# Mutations in a minibinder against a Flavobacteriaceae ester cyclase

The target was an ester cyclase from Flavobacteriaceae.

Target sequence: MKTIENRKKVAEEFFRAYKNQDIKKAISLASKEGTFRYIPLGENGIGKIKGEEGTTWADIATALIGSFPDLTNDVKNISIDNQGNAIVQVFIGGTQEKEILGIPSKGKYYNVEHLFILNINDDGLIERITSYWDNWDWFQQIGYNPS

Starting minibinder sequence: MDVFDEDWSEAAVRILARIMLKEQKRVSEFFERPLGERDEELERLFEELEELYNSDEFDAERALRVLRRIYRLKRRLGGELDEEAREEYRFLFQ

Predicted complex (target, then binder):
């Protein structure tokens, strides 16, 4: 049977790998067919966690690290729900050094609260990543405010 | 099929509520009006969410229903602003 501690460790390892910018390790914790949903990105934030099909979570994480070389995360809380999924409160941030997707760098630091839900299957692999954050706050912090 | 169809746990709903309430206050600060100022239902829903969030007994099922309504209304209202921003920032969403 799954244990709360084992599932918590999967979530901890995922964010530790991400914090170390070891994307290969991070996606090794996900099932082959695992999916992600970054809610604030709408239809463009839906895809596979890894692989060659479409834009993956790995692609997005890699792009963010490229533009924010000091990208890091600070996990504030991990709880495991009754279905065995990890509910994560995490602050993700970094300092922009390069343009990302048309947003020029103003060299500003951001630090934004994220909800992550990691659906973990019976084999202990991440089957789905769901996240929500305040995208307006992110734009404001990096200095991109289209008022 | 999206965030509306999931039966999120209380922990997830509480974090989502916290983020959405902070988002409302931040938008108000920058535009000198609260998000949903011109939509009485949206304003009422944010007031209800704040009451639920600050209550001693967090009613997660009711909060999730309120959050789904707020999310849909926020997307509609922010679509006018977000669509303009998305046009300029479309590479973030590609």
């Amino acid at each position: 049977m799954k244990t709360i501690e084992n599932r918590k460790k999967v979530a901890e390892e995922f964010f530790r790998a991400y914090k170390n910018q070891d994307i290969k390790k991070a996606i090794s914790l996900a099932s082959k067919e695992g999916t992600f949903r970054y809610i604030p990105l709408g239809e463009n934030g839906i895809g596979k966690i890894k692989g060659e099909e479409g834009t993956t979570w790995a692609d997005i994480a890699t792009a963010l690290i490229g533009s924010f070389p000091d990208l890091t995360n600070d996990v504030k809380n991990i709880s495991i729900d009754n279905q065995g999924n990890a509910i994560v409160q995490v602050f993700i941030g970094g300092t922009q050094e390069k343009e990302i997707l048309g947003i020029p760098s103003k060299g500003k630091y951001y630090n934004v609260e994220h909800l992550f839900i990691l659906n973990i299957n019976d084999d202990g692999l991440i089957e789905r990543i769901t996240s929500y954050w305040d995208n307006w706050d992110w734009f404001q912090q990096i200095g991109y405010n289209p008022s | 099929m999206d965030v509306f169809d999931e039966d999120w746990s209380e922990a997830a709903v509480r974090i989502l509520a916290r983020i959405m309430l902070k988002e409302q206050k931040r938008v108000s600060e920058f535009f000198e009006r609260p998000l949903g100022e011109r939509d009485e239902e949206l304003e009422r829903l944010f007031e209800e969410l704040e009451e639920l969030y600050n209550s001693d007994e967090f009613d997660a099922e009711r909060a999730l229903r309120v959050l789904r309504r707020i999310y849909r209304l926020k997307r509609r209202l922010g679509g006018e602003l977000d669509e303009e921003a998305r046009e300029e920032y479309r590479f973030l969403f590609q």

All structures and effects described here were computed, and none rests on a binding measurement.

## E6Q + Q94H

In the starting design, which served as the first template, loop residues E6 and Q94 had no stable contact with the target. With both mutated, binding was predicted to be poorer, and the template was kept. Q6 formed a hydrogen bond to target R128, but binder L92 left target F139, a hydrophobic loss that may have outweighed the polar gain.

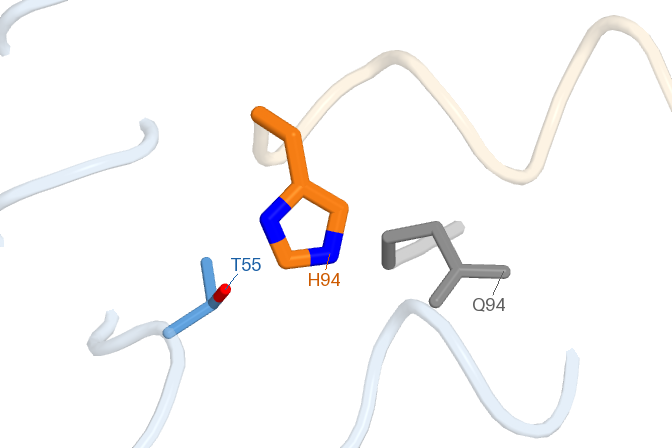
Q94H near target T55, with the old side chain in gray, the new one in orange and the target in blue. The close-ups each come from a single predicted structure, whose polar contacts are dashed; some don't hold up in repeat predictions, and the text doesn't count them.

## F31L + Q94N

F31 in binder helix 1 lay against target W136, while the C-terminal Q94 was unengaged. The mutations made little difference to predicted complex formation and were not retained. N94 hydrogen-bonded to the backbone of target P40, perhaps compensating as L31 lost target W136 and binder L92 lost target F139.

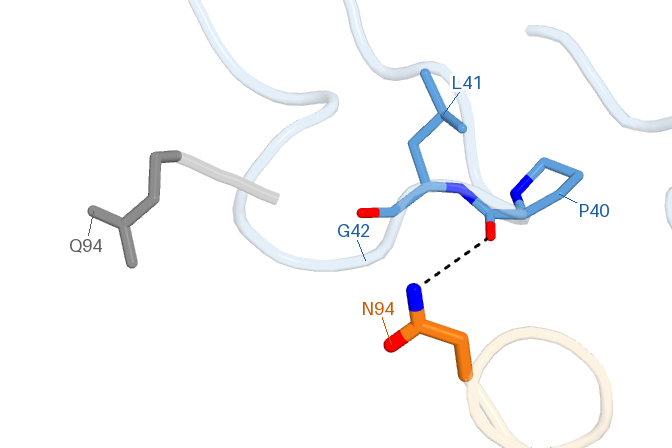
Q94N beside target P40, L41 and G42.

## L81P + D82N

Neither L81 nor D82, in the loop between binder helices 3 and 4, engaged the target. The predicted effect was unfavorable for binding, and the mutant was dropped. The new residues also stayed off the interface, so the contacts did not explain the result.

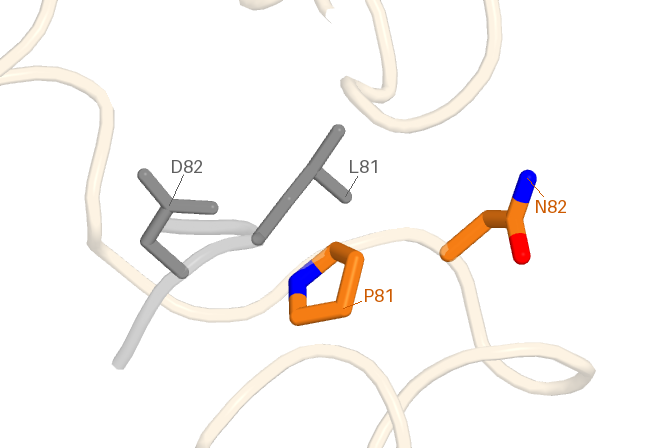
L81P + D82N, with no target residue near enough to draw.

## M20A + E23Q + L92Y + Q94F

In binder helix 1, M20 touched target Y132, and E23 hydrogen-bonded to that tyrosine while lying against the similarly charged target D134. L92 in helix 4 touched target F139, and Q94 was free. When the four mutations were introduced, the modelled complex was about as tight as before, and the template stood.

Q23 hydrogen-bonded to target D134 and F94 reached target P40 and Y132, whereas A20 and Y92 held no lasting contacts. Gains and losses may have cancelled.

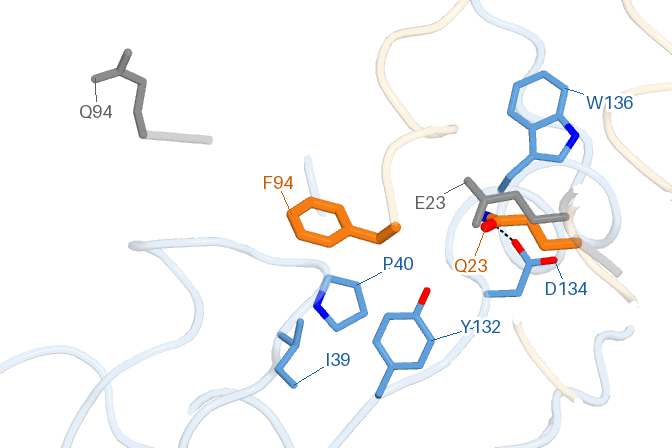
Q94F + E23Q with target I39, P40, Y132, D134 and W136.

## L16E + L92K

L16 in binder helix 1 rested on target Y132, and L92 on target F139. This mutant was predicted to be a far weaker binder than the template and was discarded. E16 stayed against Y132, but K92 disengaged, and binder W8, M20 and Y71 lost packing on target I39 or Y132. Charged side chains probably suited these nonpolar surfaces poorly, although neither mutation was tested alone.

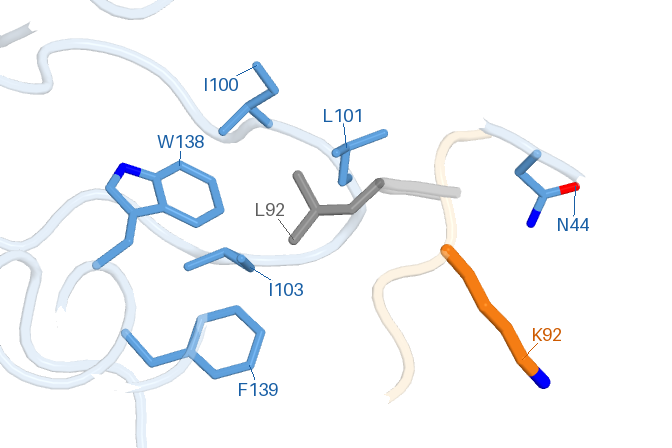
L92K with target residues including L101, W138 and F139.

## F31W + F91D

Binder F31 contacted target W136, and F91 in helix 4 contacted target L101. The pair of mutations appeared to hurt predicted binding and was set aside. Neither W31 nor D91 maintained a contact. The larger ring may not have fitted at position 31, and aspartate lacks the nonpolar surface of phenylalanine.

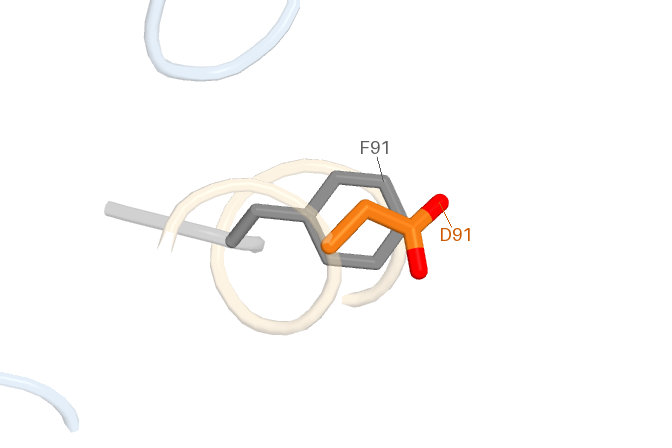
F91D, with no target residue within drawing range.

## L16F + L92R

These mutations replaced the binder leucines that met target Y132 and F139, respectively. With both made, binding was expected to be poorer, so the template was unchanged. F16 touched target L115 as well as Y132, and R92 lay on target W136 instead of F139. Crowding at position 16 or the departure from F139 could have been responsible.

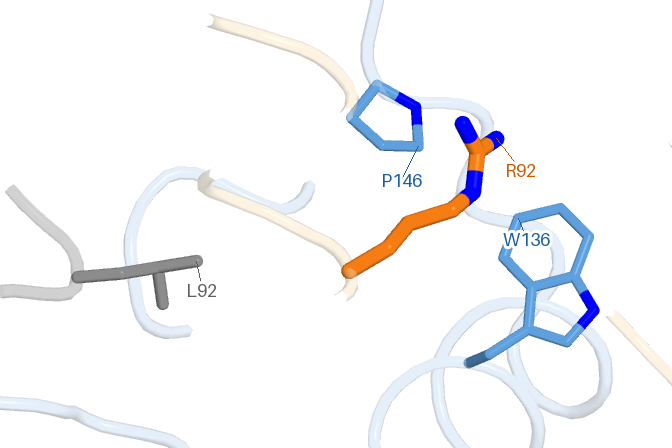
L92R near target W136 and P146.

## V3P + S28L + E61K + L92Y

V3 in the binder's N-terminal loop touched target I39, and L92 touched target F139; S28 in helix 1 and E61 in helix 3 lay outside the interface. The predicted consequence for complex formation was a gain, and this mutant became the template.

P3 met both R37 and I39 of the target, and Y92 spread across target W136, F139 and P146. Binder F91 reached target Y144, although binder R26 lost its salt bridge to target D137. Broader aromatic packing and a stiffer loop were plausible causes. However, the same tyrosine had found no stable partner in an earlier mutant, so its placement seemed to depend on context.

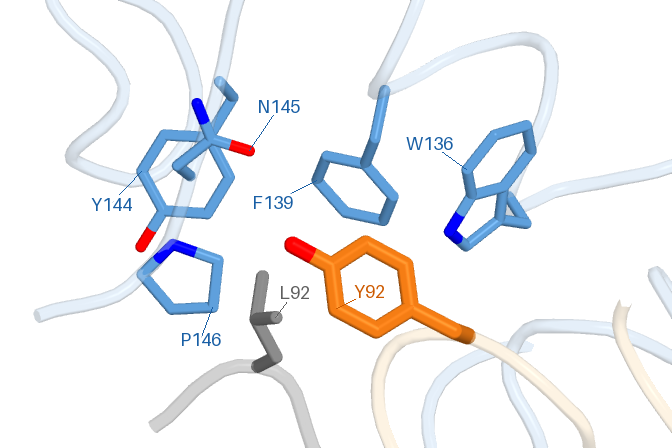
L92Y with target W136, F139, Y144 and P146.

## L16V + R26K

In the new template, L16 touched target Y132, while R26 in helix 1 paired with target D134 and leaned on target W136. The predicted effect was neutral for binding, and the mutations were not adopted. V16 retained Y132, and K26 retained W136 without the salt bridge. This suggested that neither the full leucine nor that ion pair was essential, although new contacts in the binder's N-terminal loop may have compensated.

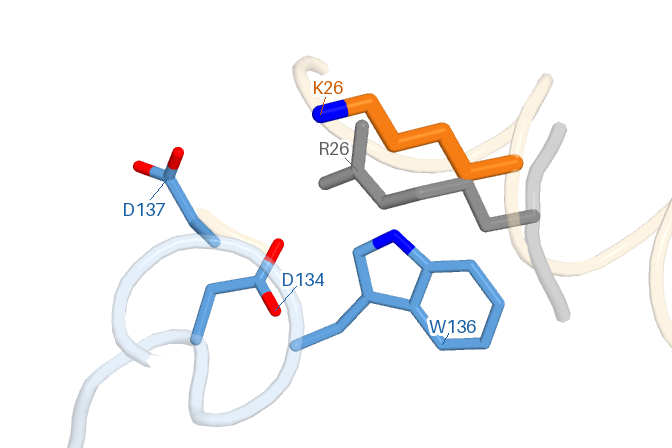
R26K beside target D134, W136 and D137.

## E23Q + E87R

Binder E23 hydrogen-bonded to target Y132 but sat close to the negatively charged target D134; E87 in helix 4 had no regular partner. When both mutations were introduced, the modelled complex was tighter, and they were carried forward.

Q23 hydrogen-bonded to D134, while R87 remained unengaged. Turning a repulsion into a hydrogen bond probably helped, even though binder K22 and R26 lost their salt bridges. E23Q had also appeared in a neutral mutant, where other changes may have masked it, and a contribution from E87R could not be excluded.

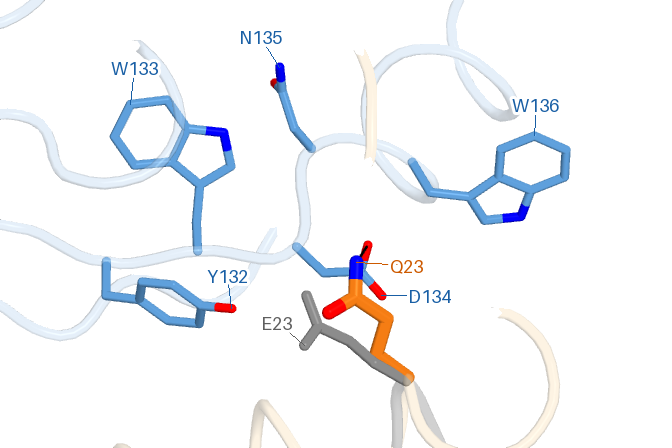
E23Q with target Y132 through W136.

## A12F + L16I + R90Y + Y92W

In binder helix 1, A12 nestled against target I87, L115 and I117, and L16 against target Y132. In helix 4, R90 grazed target P40, and Y92 covered target W136, F139 and P146. The mutant was computed to be a much weaker binder than the template and was rejected.

I16 and W92 kept the existing partners, and Y90 had none. F12 shifted from target I87 toward T130, and binder W8 lost target I39 and L115. A bulky ring at position 12 may have lifted the helix off the target's strands.

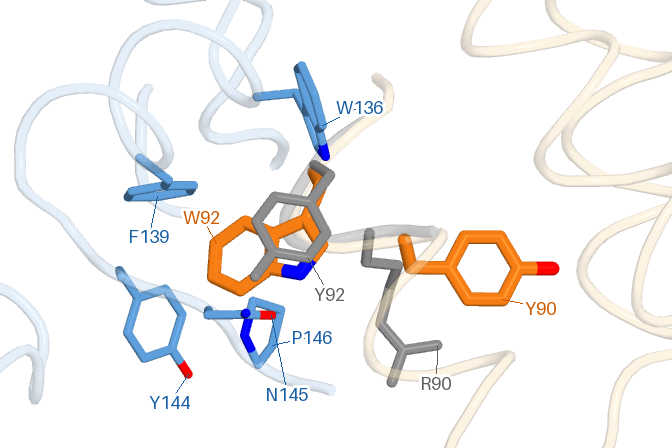
Y92W + R90Y with target W136, F139, Y144 and P146.

## M1A + A12E

Binder M1 hydrogen-bonded through its backbone to target R37, and A12 faced the hydrophobic patch on the target's strands. These mutations seemed to hurt predicted binding severely and were not kept. A1 preserved the backbone bond, which pointed to position 12. E12 lost target L115 and approached target D81, probably paying both for burying a charge and for repulsion between acids.

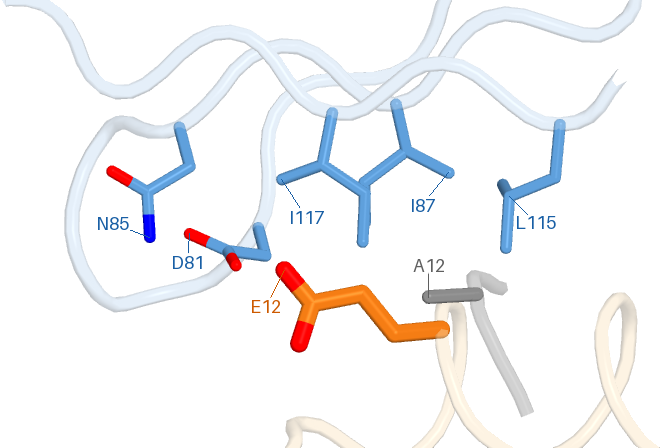
A12E among target D81, I87, L115 and I117.

## Q23E + K61E + E80K + A85S

Binder Q23 hydrogen-bonded to target D134, whereas K61 and E80 in helix 3 and A85 in helix 4 made no persistent contact. With these four mutations, binding was predicted to be poorer, and the template remained. E23 regained its bond to target Y132 but again placed a negative charge beside D134. The returning salt bridges of binder K22 and R26 evidently did not compensate, which supported glutamine at position 23 without isolating its effect.

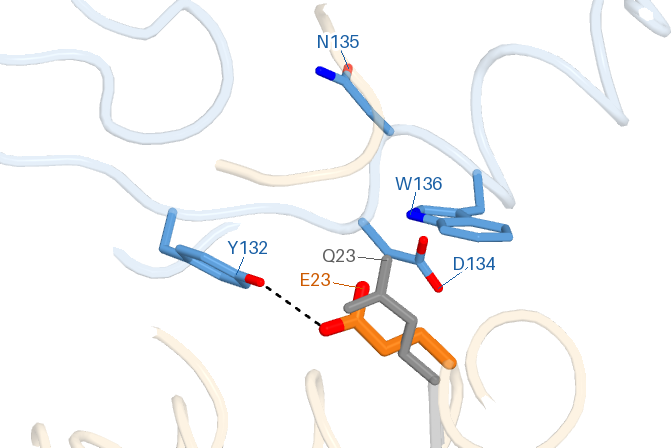
Q23E near target Y132, D134, N135 and W136.

## P3L + F4Y

In the binder's N-terminal loop, P3 lay on target R37 and I39, and F4 also touched I39. The computed consequence was a loss in complex formation, so neither mutation was retained. L3 only brushed those target residues, and Y4 had no stable contact. The loop may have been less well seated without the rigid proline or with the added hydroxyl.

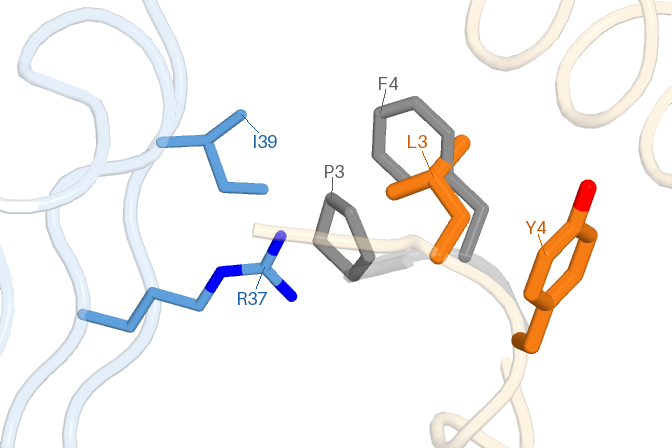
P3L + F4Y beside target R37 and I39.

## F91Y + Q94A

Binder F91 contacted target F139, Y144 and P146, with a backbone hydrogen bond to target N135, and Q94 now rested on target P40. The predicted effect on binding was unfavorable, and the mutant was dropped. Y91 kept all its partners except Y144, while A94 merely skimmed target P40 and Y132. Reduced packing around the binder's C-terminus was a possible cause.

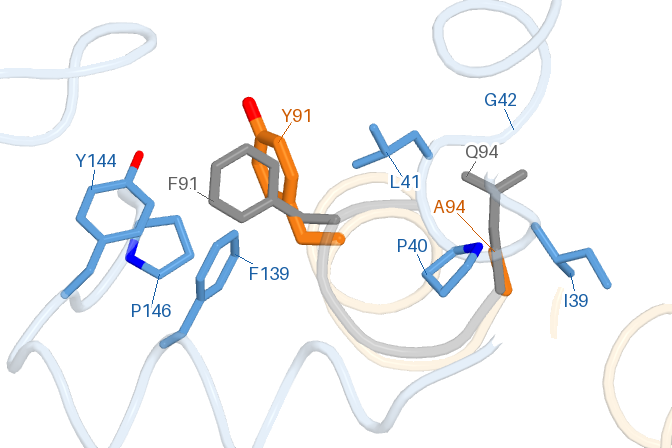
F91Y + Q94A with target residues including P40, F139, Y144 and P146.

## L16A + F91L

Binder L16 met target Y132, and F91 met target F139, Y144 and P146. When both side chains were made smaller, the complex was predicted to be tighter, and the mutant became the template.

A16 still touched Y132, and L91 kept F139, P146 and the backbone bond to target N135, so contact with Y144 appeared dispensable. Binder F4 moved from target I39 to Y132, and binder Q94 gained a hydrogen bond to the backbone of target P40. The smaller residues may have allowed a closer fit, but neither could be credited alone.

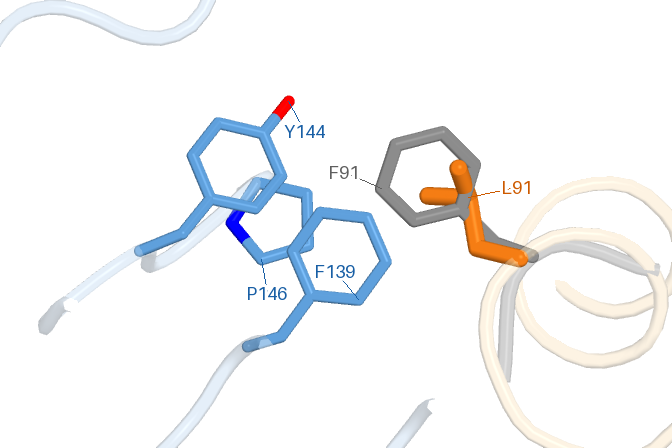
F91L with target F139, Y144 and P146.

## M1S + Q94R

At the binder's termini, the M1 backbone bonded to target R37, and Q94 both touched and hydrogen-bonded to target P40. The mutant was predicted to bind about as effectively as the template, which was kept. S1 preserved the backbone bond, while R94 lay on target P40 and G42 and bonded to the backbone of target L41. One set of contacts apparently substituted for another.

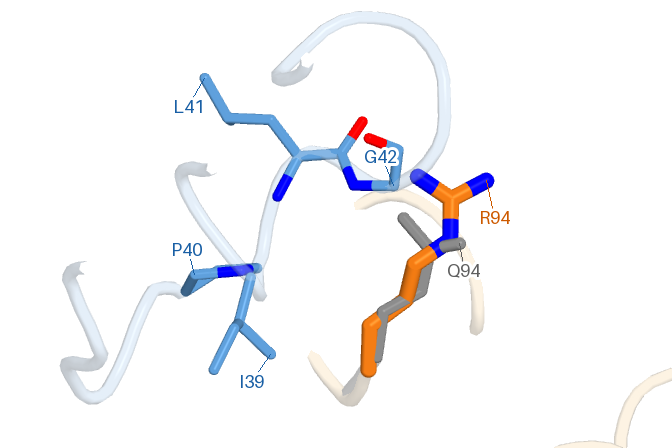
Q94R beside target I39, P40, L41 and G42.

## E6D + A12T + I15T + F93L

In the binder's loops, E6 formed a salt bridge with target R128, and F93 touched target W136. In helix 1, A12 sat on target I87, L115 and I117, and I15 on target Q89 and L115. The combination appeared to hurt predicted binding greatly and was discarded.

D6 and L93 lost their partners, T12 lost I117, and T15 only grazed target E113. Binder F4, W8 and S9 also gave up contacts. Shorter loop side chains and polar groups on the helix's hydrophobic face may both have contributed.

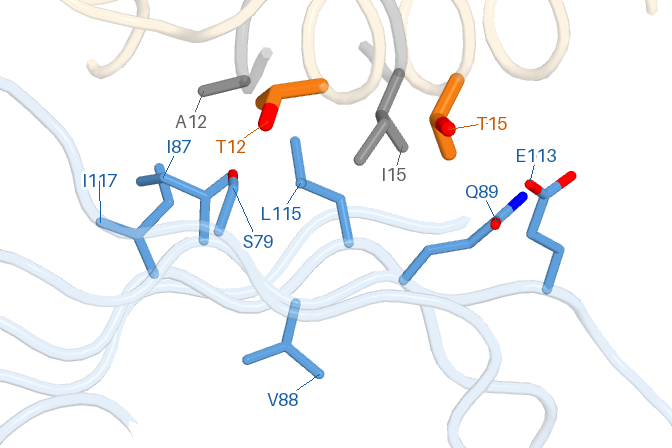
A12T + I15T with target residues including I87, Q89, E113, L115 and I117.

## Final design and target preferences

The best design carried V3P + L16A + E23Q + S28L + E61K + E87R + F91L + L92Y. It was predicted to bind far better than the starting design, and its interface was modelled with confidence.

Final sequence: MDPFDEDWSEAAVRIAARIMLKQQKRVLEFFERPLGERDEELERLFEELEELYNSDEFDAKRALRVLRRIYRLKRRLGGELDEEARREYRLYFQ

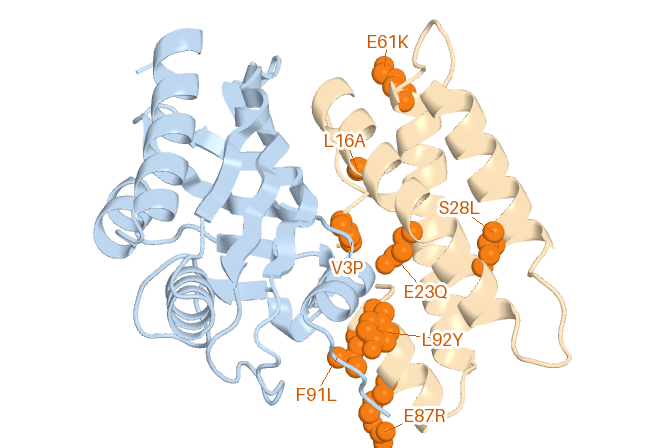
The final complex, with the target in pale blue, the binder in pale orange and side chains that differ from the start as orange spheres.

The predictions favored a close-fitting nonpolar face against target I87, L115, I117 and Y132, supplied by binder W8, A11, A12, I15, A16, I19 and M20. Alanine was preferred at position 12, where every mutant carrying a larger residue fared far worse. Position 16 accommodated alanine or valine as well as leucine, while glutamate, phenylalanine and isoleucine occurred only in poorer mutants. Beside target D134, the models favored a neutral hydrogen-bonding residue, Q23, over an acid.

At the patch formed by target W136, F139 and P146, they favored leucine at binder position 91 and aromatic residues at 92 and 93. Binder P3 and F4 seated the N-terminal loop on target I39 and Y132, and binder E6 and R18 paired with target R128 and E113. Positions 1 and 94 were more tolerant.

Because mutations always came in groups, these preferences remained inferences. The predictions argued chiefly against bulk at position 12, charge at positions 12, 16, 91 and 92, and acidic side chains next to target D81 or D134.